# Nanobody changes against a clostridial Se/S carrier-like protein

The target is a putative Se/S carrier protein-like domain-containing protein from Clostridia, and the sequence used may cover just one domain. The site spans two helical stretches and their neighbouring loops.

Target sequence: MKENKTFLATFLSVSHAVKFEKVLKQAGYYTYSIPVPREISSSCGIAVRFTGESTDFIEGFVKTHKLQMDRLYEVKENEDTGKKSYMLISDKP

Starting nanobody (VHH): QVQLQESGGGLVQPGGSLRLSCAASGLTSDPVRMSWYRQAPGKERELVATTYIRTGITQYADSVKGRFTISRDNAKNTVSLQMNSLKPEDTAVYYCNLRVPEGDRPYNYWGQGTQVTVSS

Predicted starting complex, target first:
Amino acid sequence: MKENKTFLATFLSVSHAVKFEKVLKQAGYYTYSIPVPREISSSCGIAVRFTGESTDFIEGFVKTHKLQMDRLYEVKENEDTGKKSYMLISDKP
Amino acid sequence: QVQLQESGGGLVQPGGSLRLSCAASGLTSDPVRMSWYRQAPGKERELVATTYIRTGITQYADSVKGRFTISRDNAKNTVSLQMNSLKPEDTAVYYCNLRVPEGDRPYNYWGQGTQVTVSS
């Protein structure tokens, strides 16, 4: 049963990324920072990877908790190769 | 030992109301998030409503906004879901979920589920 999706958020600044990760962790999301993957261009070299319920719910969370992000991606992993791909979901805060 | 007990499910006609309740016992830490999920036959489990304990913010799936209200008893680790204007599409097993911080990965406690059936 698939209950959660994996997301990656990018940011315009490090301070936005730090707050985003902190607030998600405090709200009970599995969350951690990583270097921005090479496939992705970003102003900040830090991205936040986390698991979430759905795109709509995550976007609502960001709005209601007054968080700032630049772009949101869904992370897909090929089960046979382990290769990750990043599917852009949102590029507007 | 942590246990979650849902109650309040049942059969109701369209337009009716139900109130679900979830009582937690045995918790050694306070949850950071209390939620209701639902799962209809042949569908994936979906998040219906959640309350974030530290901020008091509530959030709802679009399909239930304006009809469902999540609330928390301040004195206890009890969460309720008031469901008004019920529709046949709300028919599902409803699960209570509590998330408790545990290092980097939150620990999830799930109830056994309570059936809600909305039918003429």

Numbering runs sequentially along each chain and follows no antibody scheme. Every gain, loss and neutral effect described here, like every structure, is computed rather than measured.

On the target, one helix supplies Lys25, Gln26 and Ala27 and leads into a loop at Gly28, Tyr29 and Tyr30. The other carries Asp56, Phe57, Phe61, Thr64 and His65, with Glu53 in a loop just before it. The starting nanobody meets this surface with all three CDRs and part of its framework, and it serves as the first running best.

## 1. Y52F+D104G

Y52F+D104G gives a predicted loss. In the running best, CDR2 Tyr52 lies against target Ala27, Phe61 and His65, while CDR3 Asp104 only grazes target Lys25 and Tyr30. The changes remove a hydroxyl and an acidic side chain, and the design cannot be placed reliably on the target. Either change could be responsible.

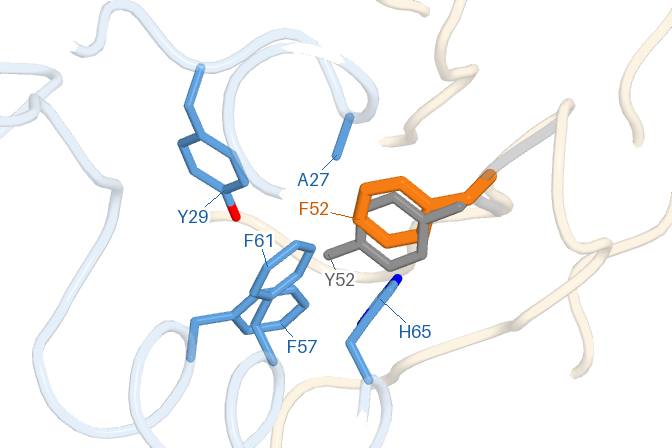
Y52F overlaid on the earlier pose near target Ala27, Phe61 and His65, with the old side chain gray, the new one orange and target residues blue. Only one of the repeated predictions is pictured each time, with dashes for its possible hydrogen bonds; only those that persist from model to model count as bonds in the text.

## 2. R105G

R105G is predicted to be harmful. CDR3 Arg105 rests against target Tyr30 in the running best, but with glycine no dependable binding mode emerges. Losing the long side chain beside the ring, loosening the loop, or both may account for this.

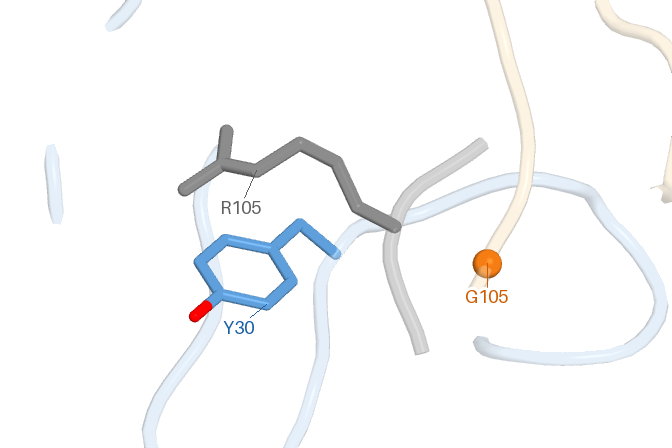
R105G overlaid on the earlier pose, beside target Tyr30.

## 3. P106G

With P106G, predicted affinity falls. CDR3 Pro106 sits against the target loop at Gly28, Tyr29 and Tyr30, and the glycine design has no well-defined placement. Proline offers both a nonpolar ring and a restrained backbone, so glycine probably costs contact surface and loop order together.

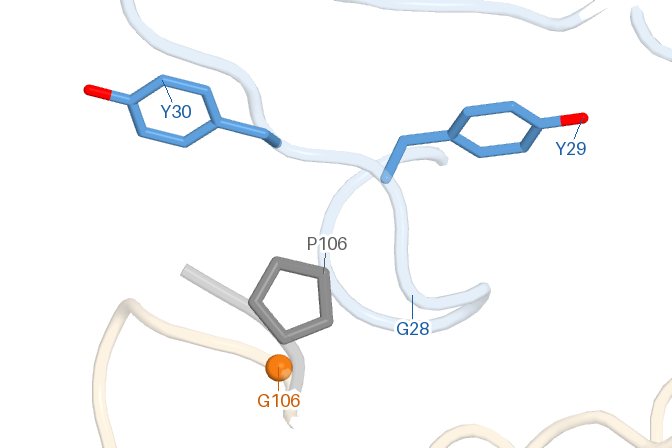
P106G superimposed on the earlier pose, with target Gly28, Tyr29 and Tyr30.

## 4. R105V+P106I

R105V+P106I makes the modelled interaction weaker. The two CDR3 residues that meet target Tyr30 become branched and hydrophobic, and the resulting complex is too uncertain to assign contacts. Hydrophobicity alone seems not to replace the original pair, though the two changes cannot be judged separately here.

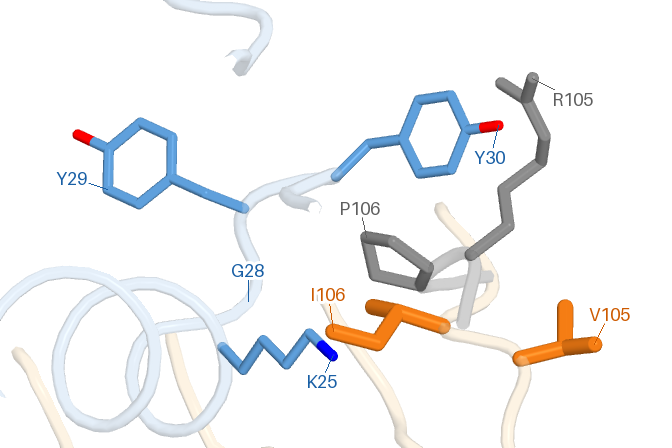
R105V+P106I overlaid on the earlier pose, near target Lys25, Gly28, Tyr29 and Tyr30.

## 5. R99Y+R105Y

For R99Y+R105Y, the result is a predicted loss. In the running best, CDR3 Arg99 forms a salt bridge with target Glu53 and a hydrogen bond to the target backbone at Gly28, while binder Arg105 leans on target Tyr30. The double-tyrosine design finds no convincing position. Removing positive charge near Glu53 is a plausible cause, but the second change may also contribute.

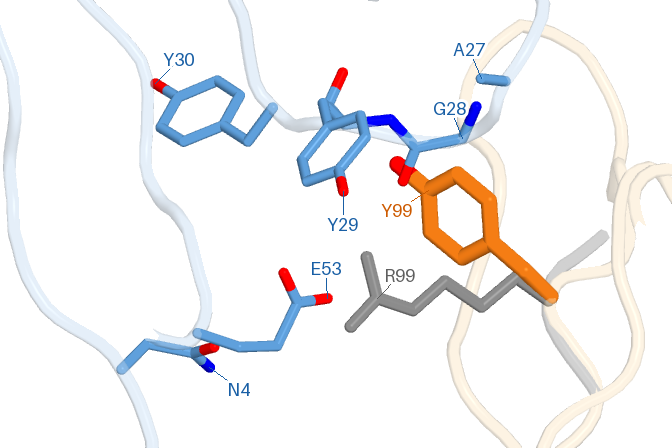
R99Y placed on the earlier pose, with target Gly28, Tyr29 and Glu53.

## 6. R54I+R99E

R54I+R99E is predicted to be harmful. CDR2 Arg54 originally touches target Gln26, and binder Arg99 pairs with target Glu53. The new arrangement is uncertain, but in the old one glutamate would face another carboxylate. Repulsion is a reasonable inference, although this design does not separate it from the effect of R54I.

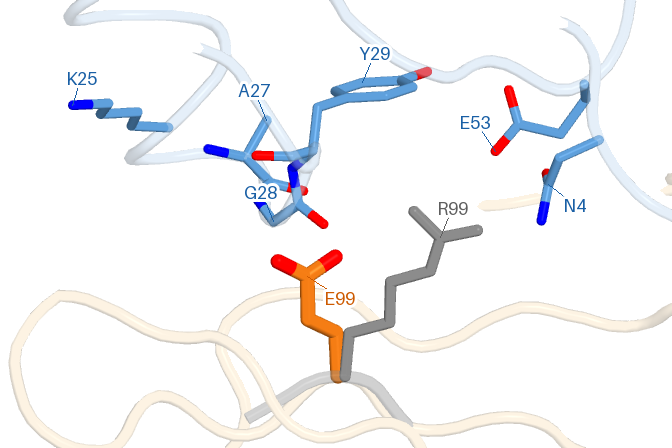
R99E overlaid on the earlier pose, near target Gly28, Tyr29 and Glu53.

## 7. Y52P+D104S

Under Y52P+D104S, the modelled interaction gets weaker. Proline removes the CDR2 ring that covers target Ala27, Phe61 and His65, and it may distort the backbone too. Serine takes away a CDR3 charge at the fringe of the interface. With no trustworthy complex to inspect, the blame cannot be divided.

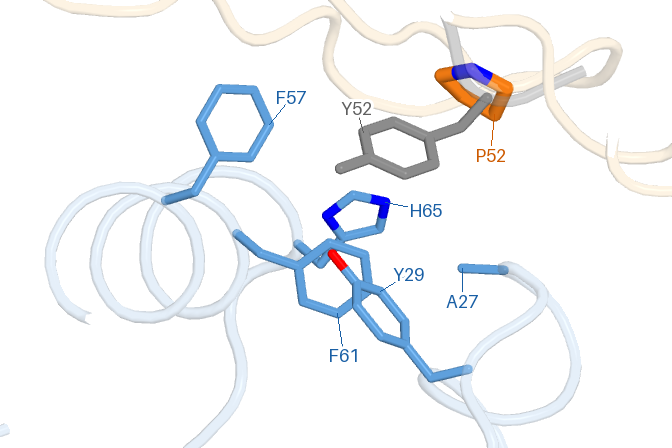
Y52P superimposed on the earlier pose, with target Ala27, Tyr29, Phe61 and His65.

## 8. R33N

R33N lowers predicted affinity. In the running best, CDR1 Arg33 hydrogen-bonds to target Tyr29 and forms a salt bridge with target Glu53. The asparagine design does not settle into a reliable orientation. A short, neutral amide probably lacks both the reach and the charge that suit this spot.

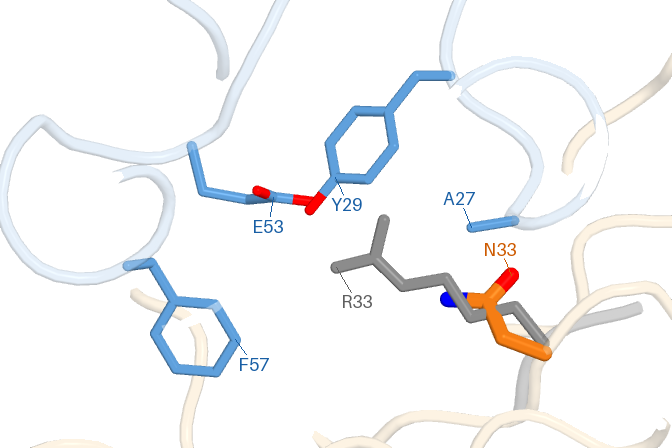
R33N placed on the earlier pose, near target Tyr29, Glu53 and Phe57.

## 9. Y52R

Y52R brings a predicted loss. Binder Tyr52 presents a broad ring to target Ala27, Phe61 and His65, whereas the arginine design yields no dependable contacts. This single change suggests that the largely nonpolar patch suits tyrosine better than a flexible, charged chain. The starting nanobody remains the running best.

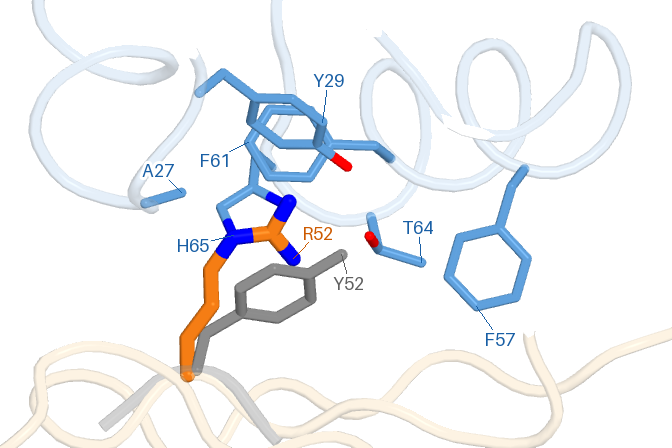
Y52R overlaid on the earlier pose, with target Ala27, Phe61, Thr64 and His65.

## 10. V32A

V32A brings a large predicted gain and becomes part of the running best. This CDR1 position only brushes target Gln26, Ala27 and Gly28, whether it holds valine or alanine.

The differences appear elsewhere. Binder framework Tyr37 now lies against target Glu53 and hydrogen-bonds to it, and binder Tyr52 gains contact with target Tyr29, while binder Thr50 leaves target Phe57. The smaller side chain may let the nanobody seat itself differently, so that other residues fit better. A position can matter even when its own contacts are faint.

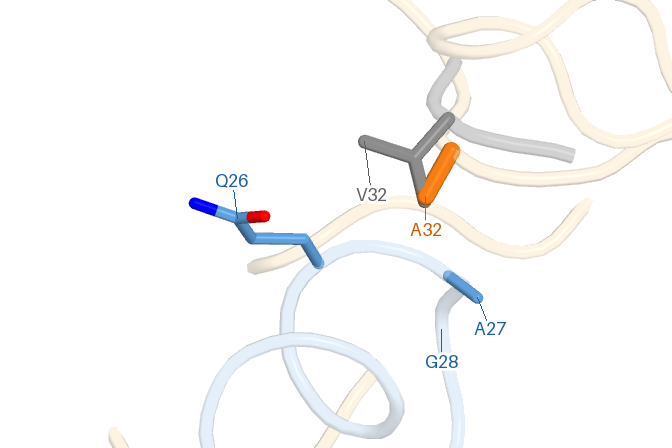
V32A beside target Gln26, Ala27 and Gly28.

## 11. N108Q

With N108Q, predicted affinity rises, and the change is carried forward alongside V32A. Neither asparagine nor the longer glutamine at this CDR3 position keeps a consistent contact with the target, so the contacts do not explain the gain.

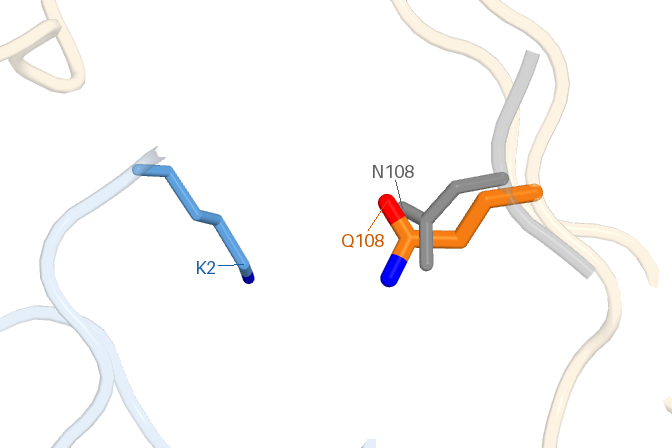
N108Q shown with target Lys2.

## 12. R99K

R99K is predicted to be harmless but offers no advantage, so the running best keeps arginine. Where binder Arg99 bonds to the target's Gly28 backbone and Glu53 side chain, lysine only skims them. Meanwhile, binder Thr50 regains contact with target Phe57.

Lysine preserves the positive charge, unlike the tyrosine and glutamate in designs 5 and 6. Charge may therefore matter more here than exact bonding geometry, although both of those designs carry a second change, and the restored Thr50 contact may compensate in this one.

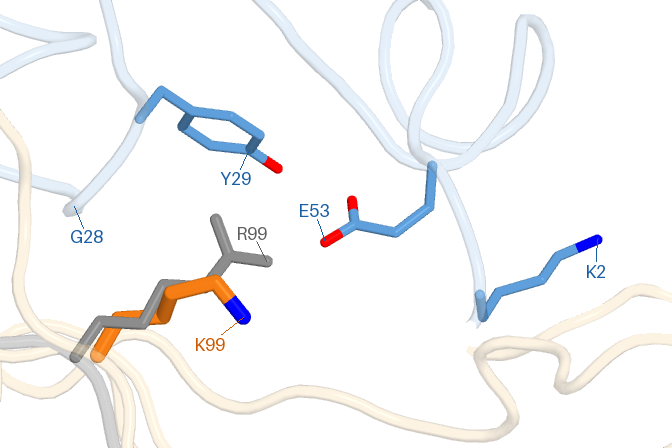
R99K near target Gly28, Tyr29 and Glu53.

## 13. R54L

After R54L, predicted affinity stays about level, and the change is not kept. In the running best, CDR2 Arg54 both touches target Gln26 and hydrogen-bonds to it. Leucine retains the touch without the bond, which suggests that this hydrogen bond adds little, perhaps because water can satisfy the glutamine equally well.

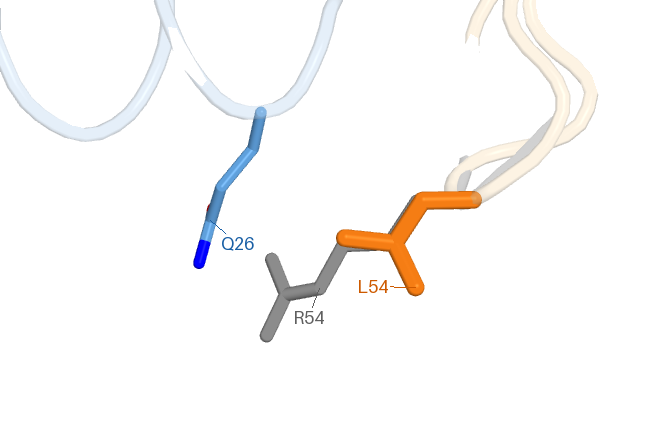
R54L beside target Gln26.

## 14. I57V

I57V leaves the modelled interaction essentially unchanged, and the running best stands. Both isoleucine and valine at this CDR2 position rest on target Thr64 and His65, and binder Thr55 picks up contact with His65 in the valine design. This end of the helix appears to accept either branched side chain.

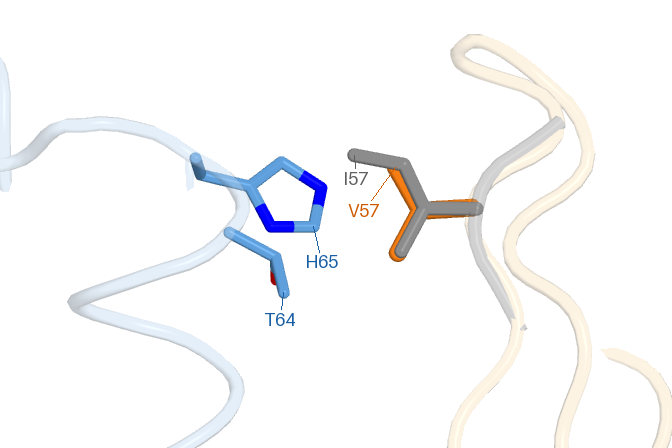
I57V against target Thr64 and His65.

## 15. I53V+P101L

I53V+P101L is predicted to be helpful, and both changes join the running best. Binder position 53, in CDR2, has no lasting target contact before or after. In CDR3, Pro101 also lacks one, but Leu101 reaches target Gln26.

Binder Asp104 now rests against target Lys25, while binder Arg33 and Pro106 give up packing against target Tyr29 and binder Arg105 leaves target Tyr30. Replacing proline may free CDR3 to lean toward the helix, with leucine covering the nonpolar part of the glutamine. However, neither change is tested alone, so I53V may share the credit.

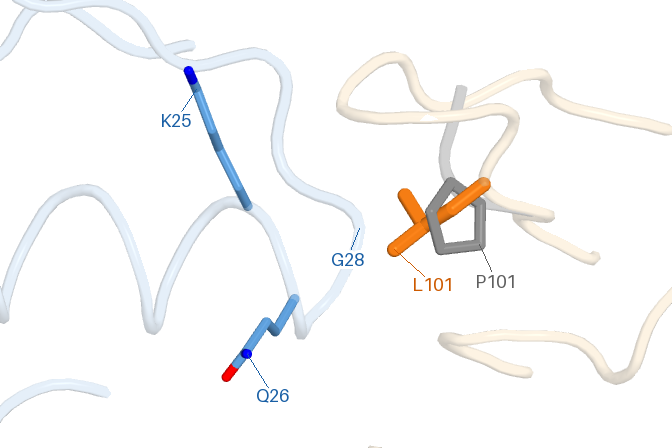
P101L near target Lys25, Gln26 and Gly28.

## 16. R33M+Y52V

R33M+Y52V gives a large predicted loss and is not carried forward. In the running best, binder Arg33 forms a salt bridge with target Glu53. Binder Tyr52 nestles among target Ala27, Tyr29, Phe61 and His65 and hydrogen-bonds to Tyr29. Methionine lacks the charge, valine lacks the ring and hydroxyl, and no credible complex emerges. The size of the loss may reflect removing two anchors at once.

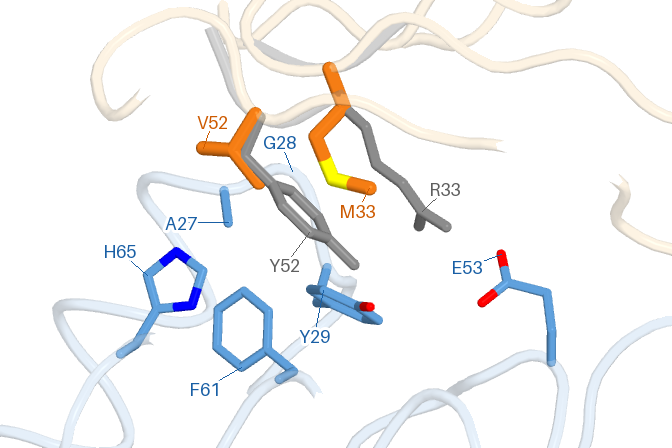
R33M+Y52V overlaid on the earlier pose, with target Ala27, Tyr29, Glu53, Phe61 and His65.

## The overall best design

Design 15 is the overall best. It carries V32A+I53V+P101L+N108Q and shows a large predicted gain over the start, with a confidently modelled interface.

Final sequence: QVQLQESGGGLVQPGGSLRLSCAASGLTSDPARMSWYRQAPGKERELVATTYVRTGITQYADSVKGRFTISRDNAKNTVSLQMNSLKPEDTAVYYCNLRVLEGDRPYQYWGQGTQVTVSS

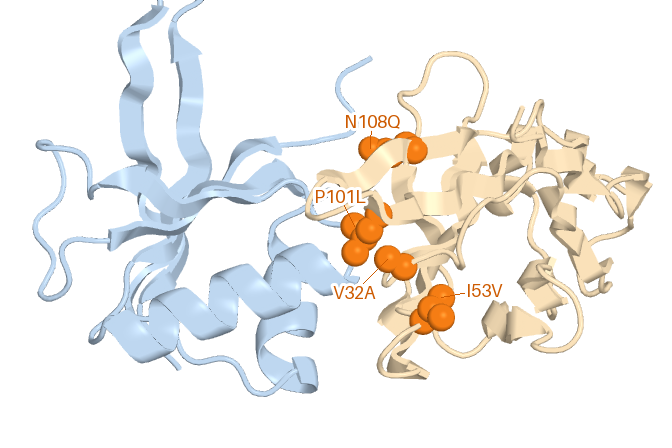
The whole final complex, with the target pale blue, the binder pale orange and side chains that differ from the start as orange spheres.

## What this target wants from a binder

The predictions favor positive charge around target Glu53, supplied by binder Arg33 and Arg99 and supported by a hydrogen bond from framework Tyr37. Lysine is tolerated at binder position 99. They also favor tyrosine at binder position 52, facing target Ala27, Tyr29, Phe61 and His65, and proline at binder position 106, against target Gly28 and Tyr30.

Around these anchors in the final model, binder Leu47, Gln59 and Ala61 cover target Phe57, binder Thr55 hydrogen-bonds to target His65, and binder Asp104 forms a salt bridge with target Lys25. None of these contacts is tested in isolation. The binder has some latitude at position 54, which accepts arginine or leucine, and at position 57, which accepts isoleucine or valine.

The predicted gains come from binder positions that initially make little or no contact: above all a small alanine at 32, then glutamine at 108, and valine at 53 together with leucine at 101. The predictions disfavor glycine at binder positions 105 and 106, a short neutral residue at 33 and arginine at 52. Less directly, they also argue against removing or reversing the charge at 99. Overall, they favor keeping the charged and aromatic anchors while adjusting the residues around them.